Mutations in a nanobody against an Aliidiomarina HPt domain-containing protein

Target, an HPt domain-containing protein from Aliidiomarina: MQGKDAQLDTELLQQYVEILGKEGIAASFITFESMCPQYLQELHGLMGLENETAIRQCAHKMKGSCRSLGFIRLGQSMEVIEKEQWTMAQLEARVSAWGPMMHEDIAAAKAWLANQT

Starting nanobody, numbered sequentially along the chain: QVQLQESGGGLVQAGDSLRLSCAASGRGFKLQFMGWFRQAPGKEREFVAGIRLSDGSIHYADFVKGRFTISRDNVKNTVYLQMNSLKPEDTAVYYCAALVQNIGDLFFLLGLYWGQGTQVTVSS

Structure prediction before any mutation:
Amino acid sequence: MQGKDAQLDTELLQQYVEILGKEGIAASFITFESMCPQYLQELHGLMGLENETAIRQCAHKMKGSCRSLGFIRLGQSMEVIEKEQWTMAQLEARVSAWGPMMHEDIAAAKAWLANQT
Amino acid sequence: QVQLQESGGGLVQAGDSLRLSCAASGRGFKLQFMGWFRQAPGKEREFVAGIRLSDGSIHYADFVKGRFTISRDNVKNTVYLQMNSLKPEDTAVYYCAALVQNIGDLFFLLGLYWGQGTQVTVSS
């Protein structure tokens, strides 16, 4: 049973492996990884402007991107920004924690994929 | 946004043939895969055949064993499933599936889309 705090949606990823093969999904992880700096740059810019509506919209899009590749807790962290009440300090702390977590979870996804036959 | 339209199902006798078609429509996307899954009553949905559009490779489930052939029309974003030598165990709802990557958006988005399904019934 996949909870909201799970790292990866392995059921979704297994379906992708069946459809695209391991190499196809590996390419998607690489593409996602290459785009994450742009996501963070946009989010930091909006935080500097303190534009709460735009921050929530950016988090909504990041959530969708994460979940589309099975990154459950990365998406859940963005859902908090999208839907919950927070201070700018709380927002900054969450965004600062997201980067290291993203690297960890992409590494976990690649390791998971390497073990698929 | 992608929409899938299947057609070609029906009721046939064992040994008969059917041809299914599925057309993908919409804008702002790149197709990564088009193919077919099926679901018989009381069973889980299972892969039948598909085309990986990045390299054109074709893949079939083991139970197909040369009886089904998948093909595509790149201009129309349409795939076809020619089903020959049909057996009662092929009775199922057949679903078109497409794996789609969003184009022209800042944010990567991958999505698996399903048609509404077309019933294939093979009487013994």
């Amino acid at each position: 049973m996949q909870g909201k705090d799970a790292q990866l949606d392995t059921e979704l990823l297994q379906q992708y492996v069946e459809i695209l093969g391991k190499e196809g999904i590996a390419a998607s992880f690489i593409t996602f990884e290459s785009m994450c700096p742009q996501y963070l740059q946009e989010l930091h810019g909006l935080m500097g402007l303190e534009n709460e509506t735009a921050i929530r919209q950016c988090a909504h899009k990041m959530k969708g991107s994460c979940r589309s590749l099975g990154f459950i807790r990365l998406g859940q962290s963005m859902e908090v920004i999208e839907k919950e009440q927070w201070t700018m300090a709380q927002l900054e702390a969450r965004v600062s924690a997201w980067g290291p977590m993203m690297h960890e979870d992409i590494a976990a996804a690649k390791a998971w994929l390497a073990n698929q036959t | 946004q992608v929409q899938l339209q299947e057609s070609g199902g029906g009721l046939v006798q064992a040994g008969d043939s059917l041809r299914l078609s599925c057309a993908a429509s919409g804008r702002g996307f790149k197709l990564q895969f088009m193919g077919w899954f099926r679901q018989a009553p009381g069973k889980e949905r299972e892969f039948v055949a598909g085309i990986r559009l990045s390299d054109g490779s074709i893949h079939y489930a083991d139970f197909v064993k040369g009886r089904f052939t998948i093909s595509r029309d790149n201009v129309k974003n349409t795939v076809y499933l020619q089903m020959n030598s049909l057996k009662p165990e092929d009775t199922a709802v057949y679903y078109c599936a497409a794996l789609v990557q969003n184009i022209g958006d800042l944010f990567f988005l991958l999505g698996l889309y399903w048609g509404q399904g077309t019933q294939v019934t093979v009487s013994s």

All structures and changes in binding described here are predicted, not measured.

1. L99W+F107I+F108S+L110A replaces four CDR3 residues. L99 packs against target Y16, I19 and L20; F107 against target Y39, C58, K61 and M62; F108 against target S28, T31, M35 and L69; and L110 against target Y16. The variant is predicted to perform far worse than the starting nanobody, which remains the working design. No reliable pose emerges. Shrinking three hydrophobic side chains while enlarging another probably spoils the fit, though no single mutation can be blamed.

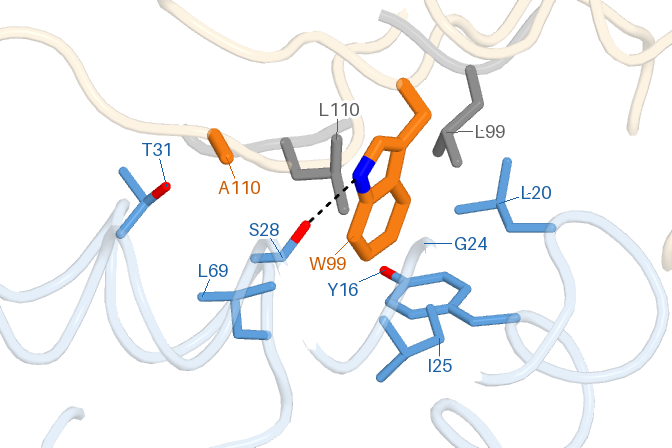
L99W and L110A near target Y16, L20, S28 and L69, with old side chains gray, new ones orange and target residues blue. Dashes in these pictures mark polar contacts in a single prediction; some don't hold up in repeat predictions, and the text doesn't count them.

2. L106P+L109V changes two CDR3 leucines, the first grazing target M35, Q38, Y39 and E42, the second target G64, S65 and S68. The computed verdict is stabilizing for binding, and the variant becomes the working design. P106 still only brushes target M35 and Y39, while V109 settles against target S65. Proline may stiffen the loop and the shorter valine may fit the helix surface better, but their effects are not separated.

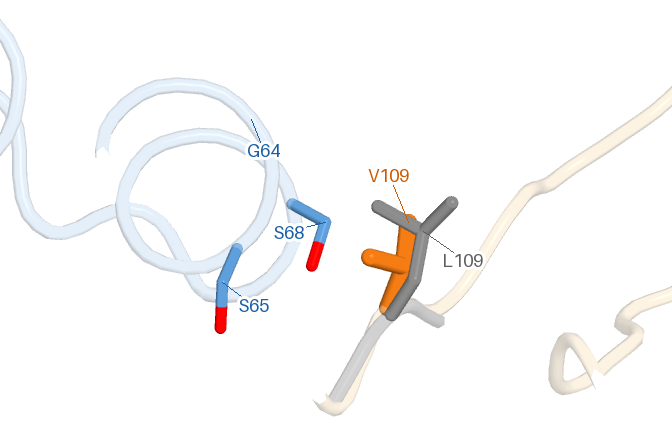
L109V beside target G64, S65 and S68.

3. G28D+Q32L+D55E+G56D alters CDR1 and CDR2. Q32 lightly touches target L20, and the other three have no lasting contact. With these mutations, predicted affinity rises, and all four are carried forward. L32 now packs against target L20, a hydrophobic pairing that could contribute. The three acidic residues make no steady contact, although an indirect contribution cannot be excluded.

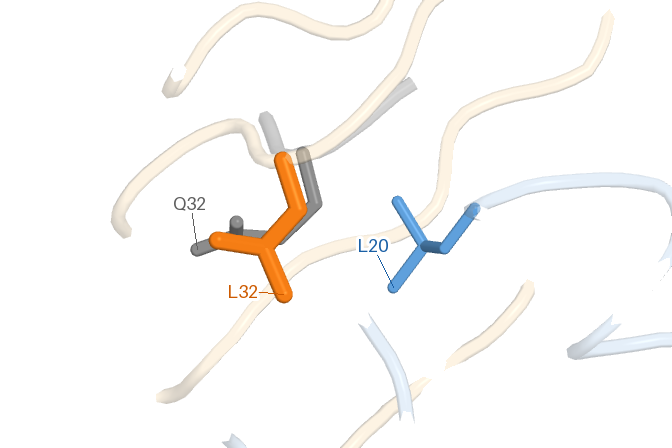
Q32L beside target L20.

4. N102D+G104S+D105T+G111K changes four CDR3 residues that do not steadily engage the target. Better binding is expected, and this variant becomes the working design. The new side chains do not engage it either. Elsewhere, binder F108 gains contact with target F32, while target L20 loses its packing with binder L32 and its backbone hydrogen bond with binder R52. These shifts do not clearly explain the gain; replacing two glycines may help hold the loop in shape.

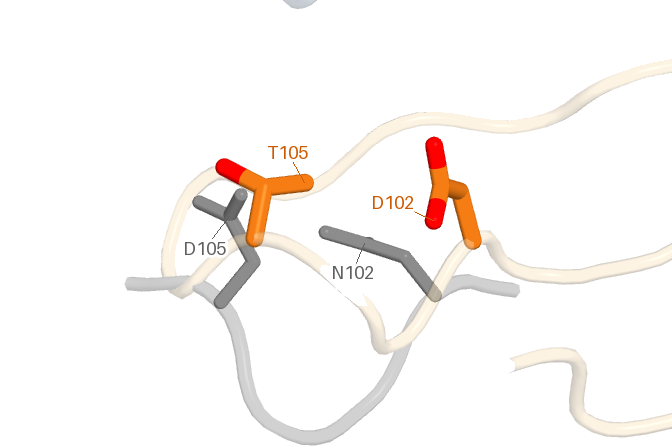
D105T and N102D, with no target residue close enough to draw.

5. S54E+F107Y combines a CDR2 position lacking steady contact with F107, which now rests on target Y39, K61 and M62. Modelled binding parallels that of the working design, so neither mutation is kept. Y107 retains the packing and adds a hydrogen bond to target E42, and binder R52 regains its bond to the target L20 backbone. The hydroxyl's bond may only repay the cost of taking polar groups out of water.

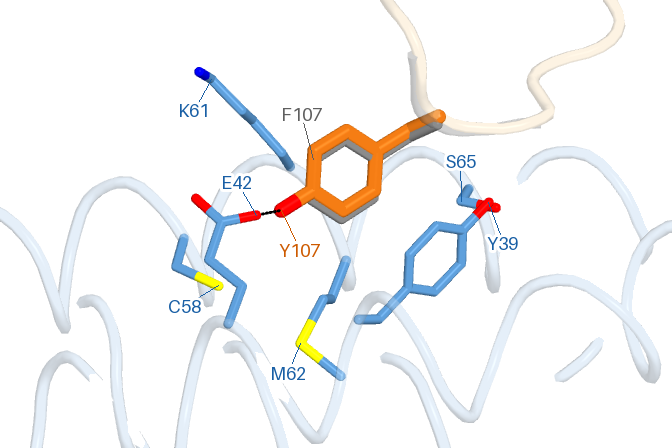
F107Y among target Y39, E42, K61 and M62.

6. L53V+S54L+I103L+S104G changes two residues each in CDR2 and CDR3, none in sustained contact with the target. The variant is predicted to perform on a par with the working design and is not adopted. The replacements form no stable contacts, which suggests some freedom of side chain at these positions.

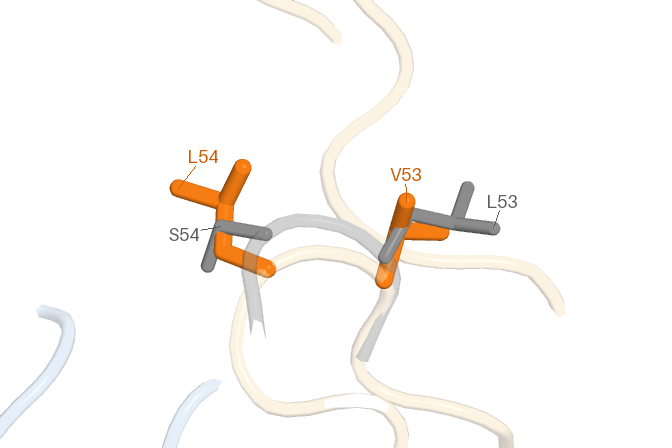
L53V and S54L, with no target residue within drawing range.

7. F33N+L99K+F107W+L110F alters four interface residues. F33, in CDR1, touches target I19; L99 target Y16, I19 and L20; F107 target Y39, K61 and M62; and L110 target Y16 and L69. The combination is computed to be strongly destabilizing for binding and is set aside. The binder cannot be placed with confidence. An amide and a charge facing the hydrophobic patch around target I19 are plausible causes, and the bulkier side chains at 107 and 110 may add crowding.

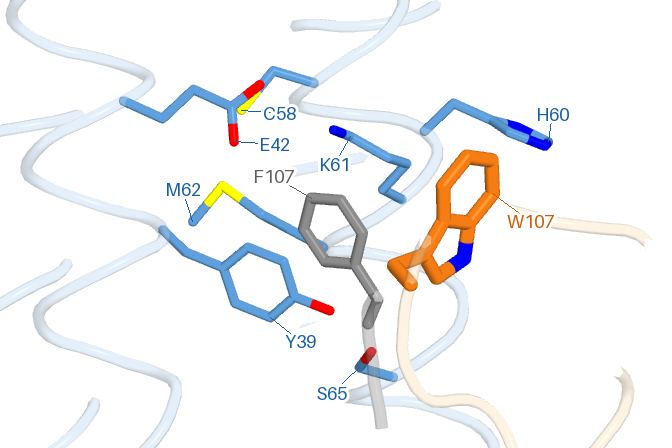
F107W near target Y39, E42, K61 and M62.

8. F107S+L110F replaces the ring lying on target Y39, K61 and M62 and the leucine lying on target Y16 and L69. Predicted affinity falls sharply, and the working design stands. S107 reaches only target K61. F110 keeps the leucine's contacts, including a backbone hydrogen bond to target S68, and also meets target L20 and S28. Lost aromatic packing at 107 is a likely cause, but the added contacts at 110 could reflect crowding rather than a better fit.

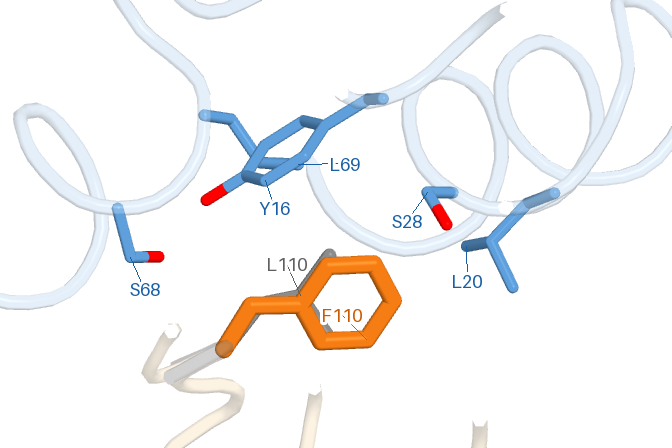
L110F among target Y16, L20, S28, S68 and L69.

9. S54A+Q101L makes two polar residues, in CDR2 and CDR3, nonpolar; neither has a steady partner on the target. Little change in binding is expected, and the pair is not retained. A54 and L101 find no partners either. Binder F108 loses contact with target F32, and binder L110 with target L69, suggesting that those particular contacts matter little.

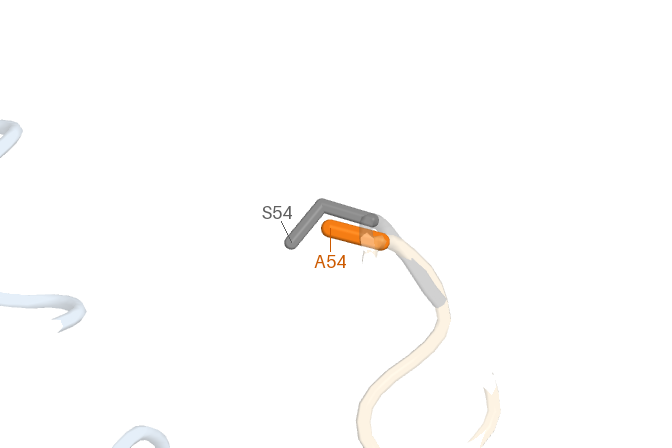
S54A, with no target residue near enough to show.

10. R52Y+F107I replaces the CDR2 arginine, which hydrogen-bonds to the backbone of target I19 and packs against target L20, along with the ring on target Y39, K61 and M62. In modelled binding the variant greatly underperforms the working design and is dropped. It yields no dependable pose. Tyrosine probably cannot reproduce the arginine's bond, and branched isoleucine lacks a flat aromatic face, so either mutation or both may be responsible.

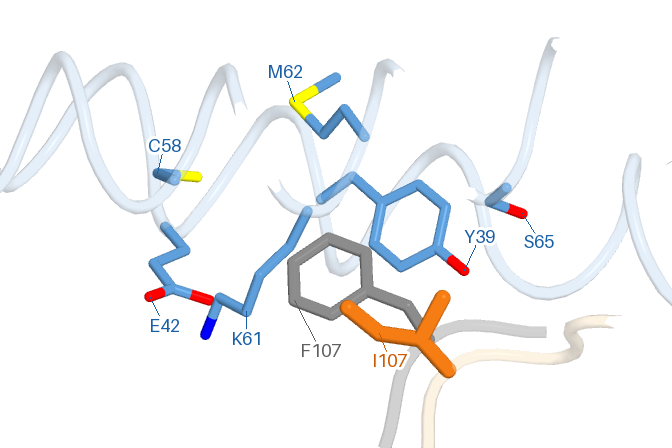
F107I near target Y39, C58, K61 and M62.

11. S54L+I58A+Q101E+F107Y changes three residues without lasting contacts, together with F107 at target Y39, K61 and M62. The variant is predicted to perform about as well as the working design, which stays in place. Y107 again preserves the packing and bonds to target E42, while the other three remain unengaged. The same result in two settings suggests that phenylalanine and tyrosine serve about equally here.

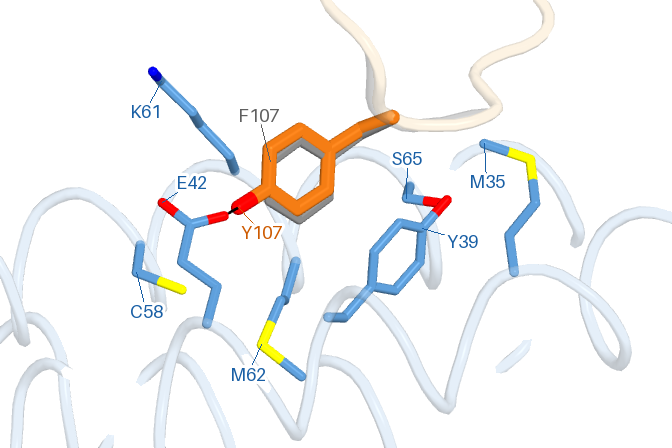
F107Y with target M35, Y39, E42, K61 and M62.

12. F33W+R52M+L99Q+F108W changes three residues gathered around target I19, plus F108, which packs against target S28, T31, F32, M35 and L69. The computed effect on binding is strongly destabilizing, and nothing is carried forward. No trustworthy pose is obtained. Methionine cannot donate the arginine's hydrogen bond, glutamine brings polarity to a hydrophobic patch, and the tryptophans may be too large; any of these could contribute.

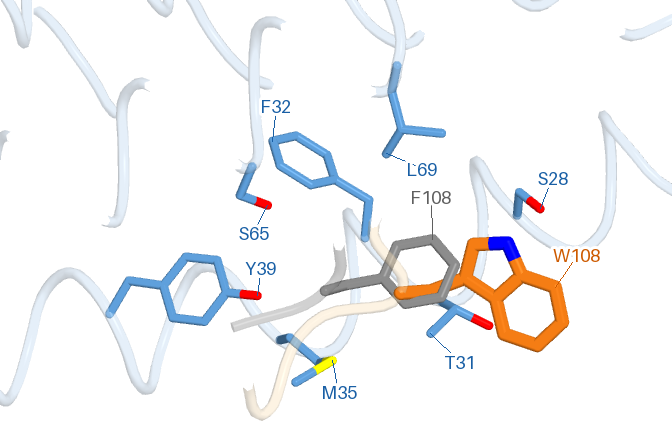
F108W, laid onto the earlier design's pose, near target S28, T31, F32, M35 and L69.

13. F108Y+V109T introduces hydroxyls on the ring that meets target S28, T31, F32, M35 and L69 and at the neighboring position that meets target S65. Predicted affinity holds, and the working design is unchanged. Y108 hydrogen-bonds to target S28 and keeps its backbone bonds to target Y39 and S65, but loses target M35. T109 stays on target S65, and binder F107 picks up target C58. The gains and losses appear to balance.

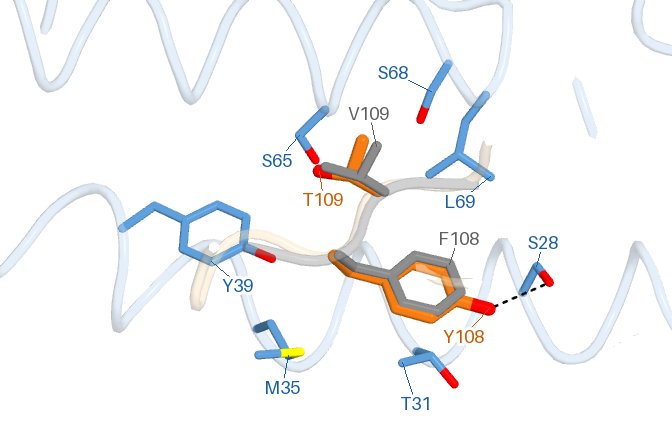
F108Y and V109T near target S28, T31, M35, S65 and L69.

14. L99I+F108Y pairs the same ring substitution with a change to the leucine on target Y16, I19 and L20. Much worse binding is expected, and the variant is not kept. I99 touches the same three residues, while Y108 bonds to target S28 and loses target F32. The contacts do not explain so large a drop. Because F108Y is tolerated alongside V109T, suspicion falls on L99I, whose branching near the backbone may distort the local fit, although it is not tested alone.

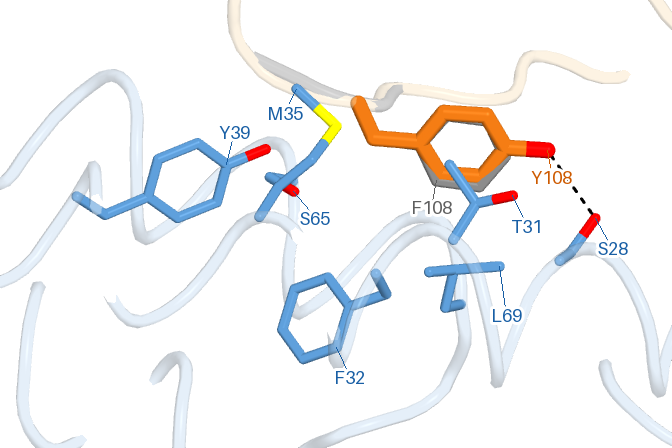
F108Y among target S28, T31, F32, M35 and L69.

15. F33L+L99G+F107Q+V109Y changes F33 at target I19; L99 at target Y16, I19 and L20; F107 at target Y39, K61 and M62; and V109 at target S65. Modelled binding falls far short of the working design, which is retained. No convincing pose is found. The variant probably loses hydrophobic packing at two separate patches, and tyrosine may be too bulky at 109.

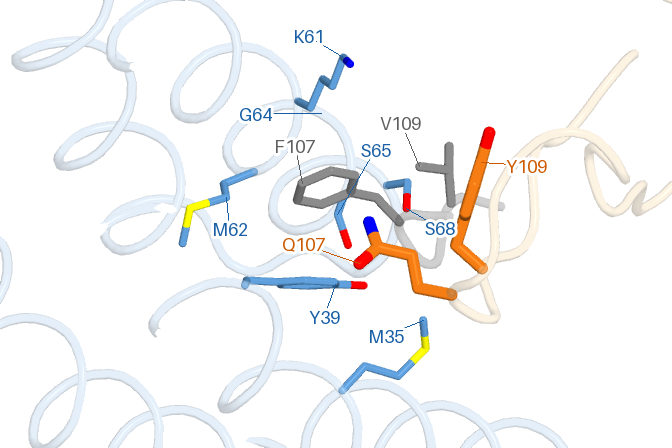
F107Q and V109Y, laid onto the earlier design's pose, near target Y39, K61, M62, S65 and S68.

The best design is variant 4, which carries G28D+Q32L+D55E+G56D+N102D+G104S+D105T+L106P+L109V+G111K. It is predicted to bind far better than the starting nanobody, and its interface is modelled with confidence.

Final sequence: QVQLQESGGGLVQAGDSLRLSCAASGRDFKLLFMGWFRQAPGKEREFVAGIRLSEDSIHYADFVKGRFTISRDNVKNTVYLQMNSLKPEDTAVYYCAALVQDISTPFFVLKLYWGQGTQVTVSS

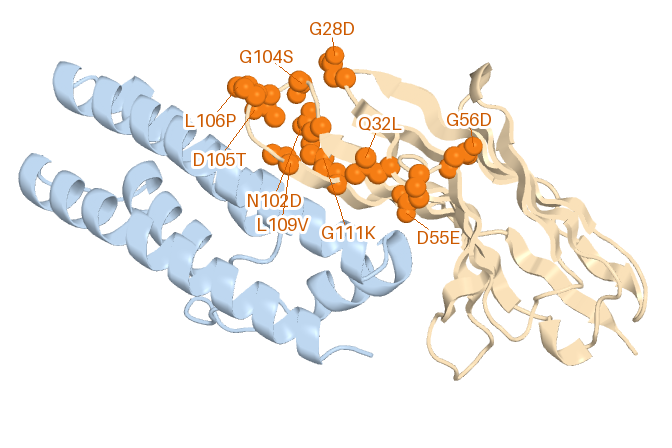
The final complex, with the target pale blue, the binder pale orange and side chains that differ from the start as orange spheres.

The predictions favor a largely hydrophobic binder surface laid across the target's helices. Binder F33, F37, L99 and L112 cover target I19 and its neighbors, with leucine apparently preferred at 99, while binder R52 bonds to the backbone of target I19. Position 107 suits phenylalanine or tyrosine against target Y39, K61 and M62, and position 108 accepts either ring against target S28, T31 and L69. A compact valine or threonine fits at 109, and leucine at 110, with the backbone of 108 and 110 bonding to target Y39, S65 and S68.

The predictions disfavor combinations that remove the ring at 107, put serine or tryptophan at 108, or replace binder F33, R52, L99 or L110, though none of these changes is tested alone. Extra hydroxyl hydrogen bonds bring no evident benefit. The predicted gains come from keeping the central contact residues and changing the loop residues around them.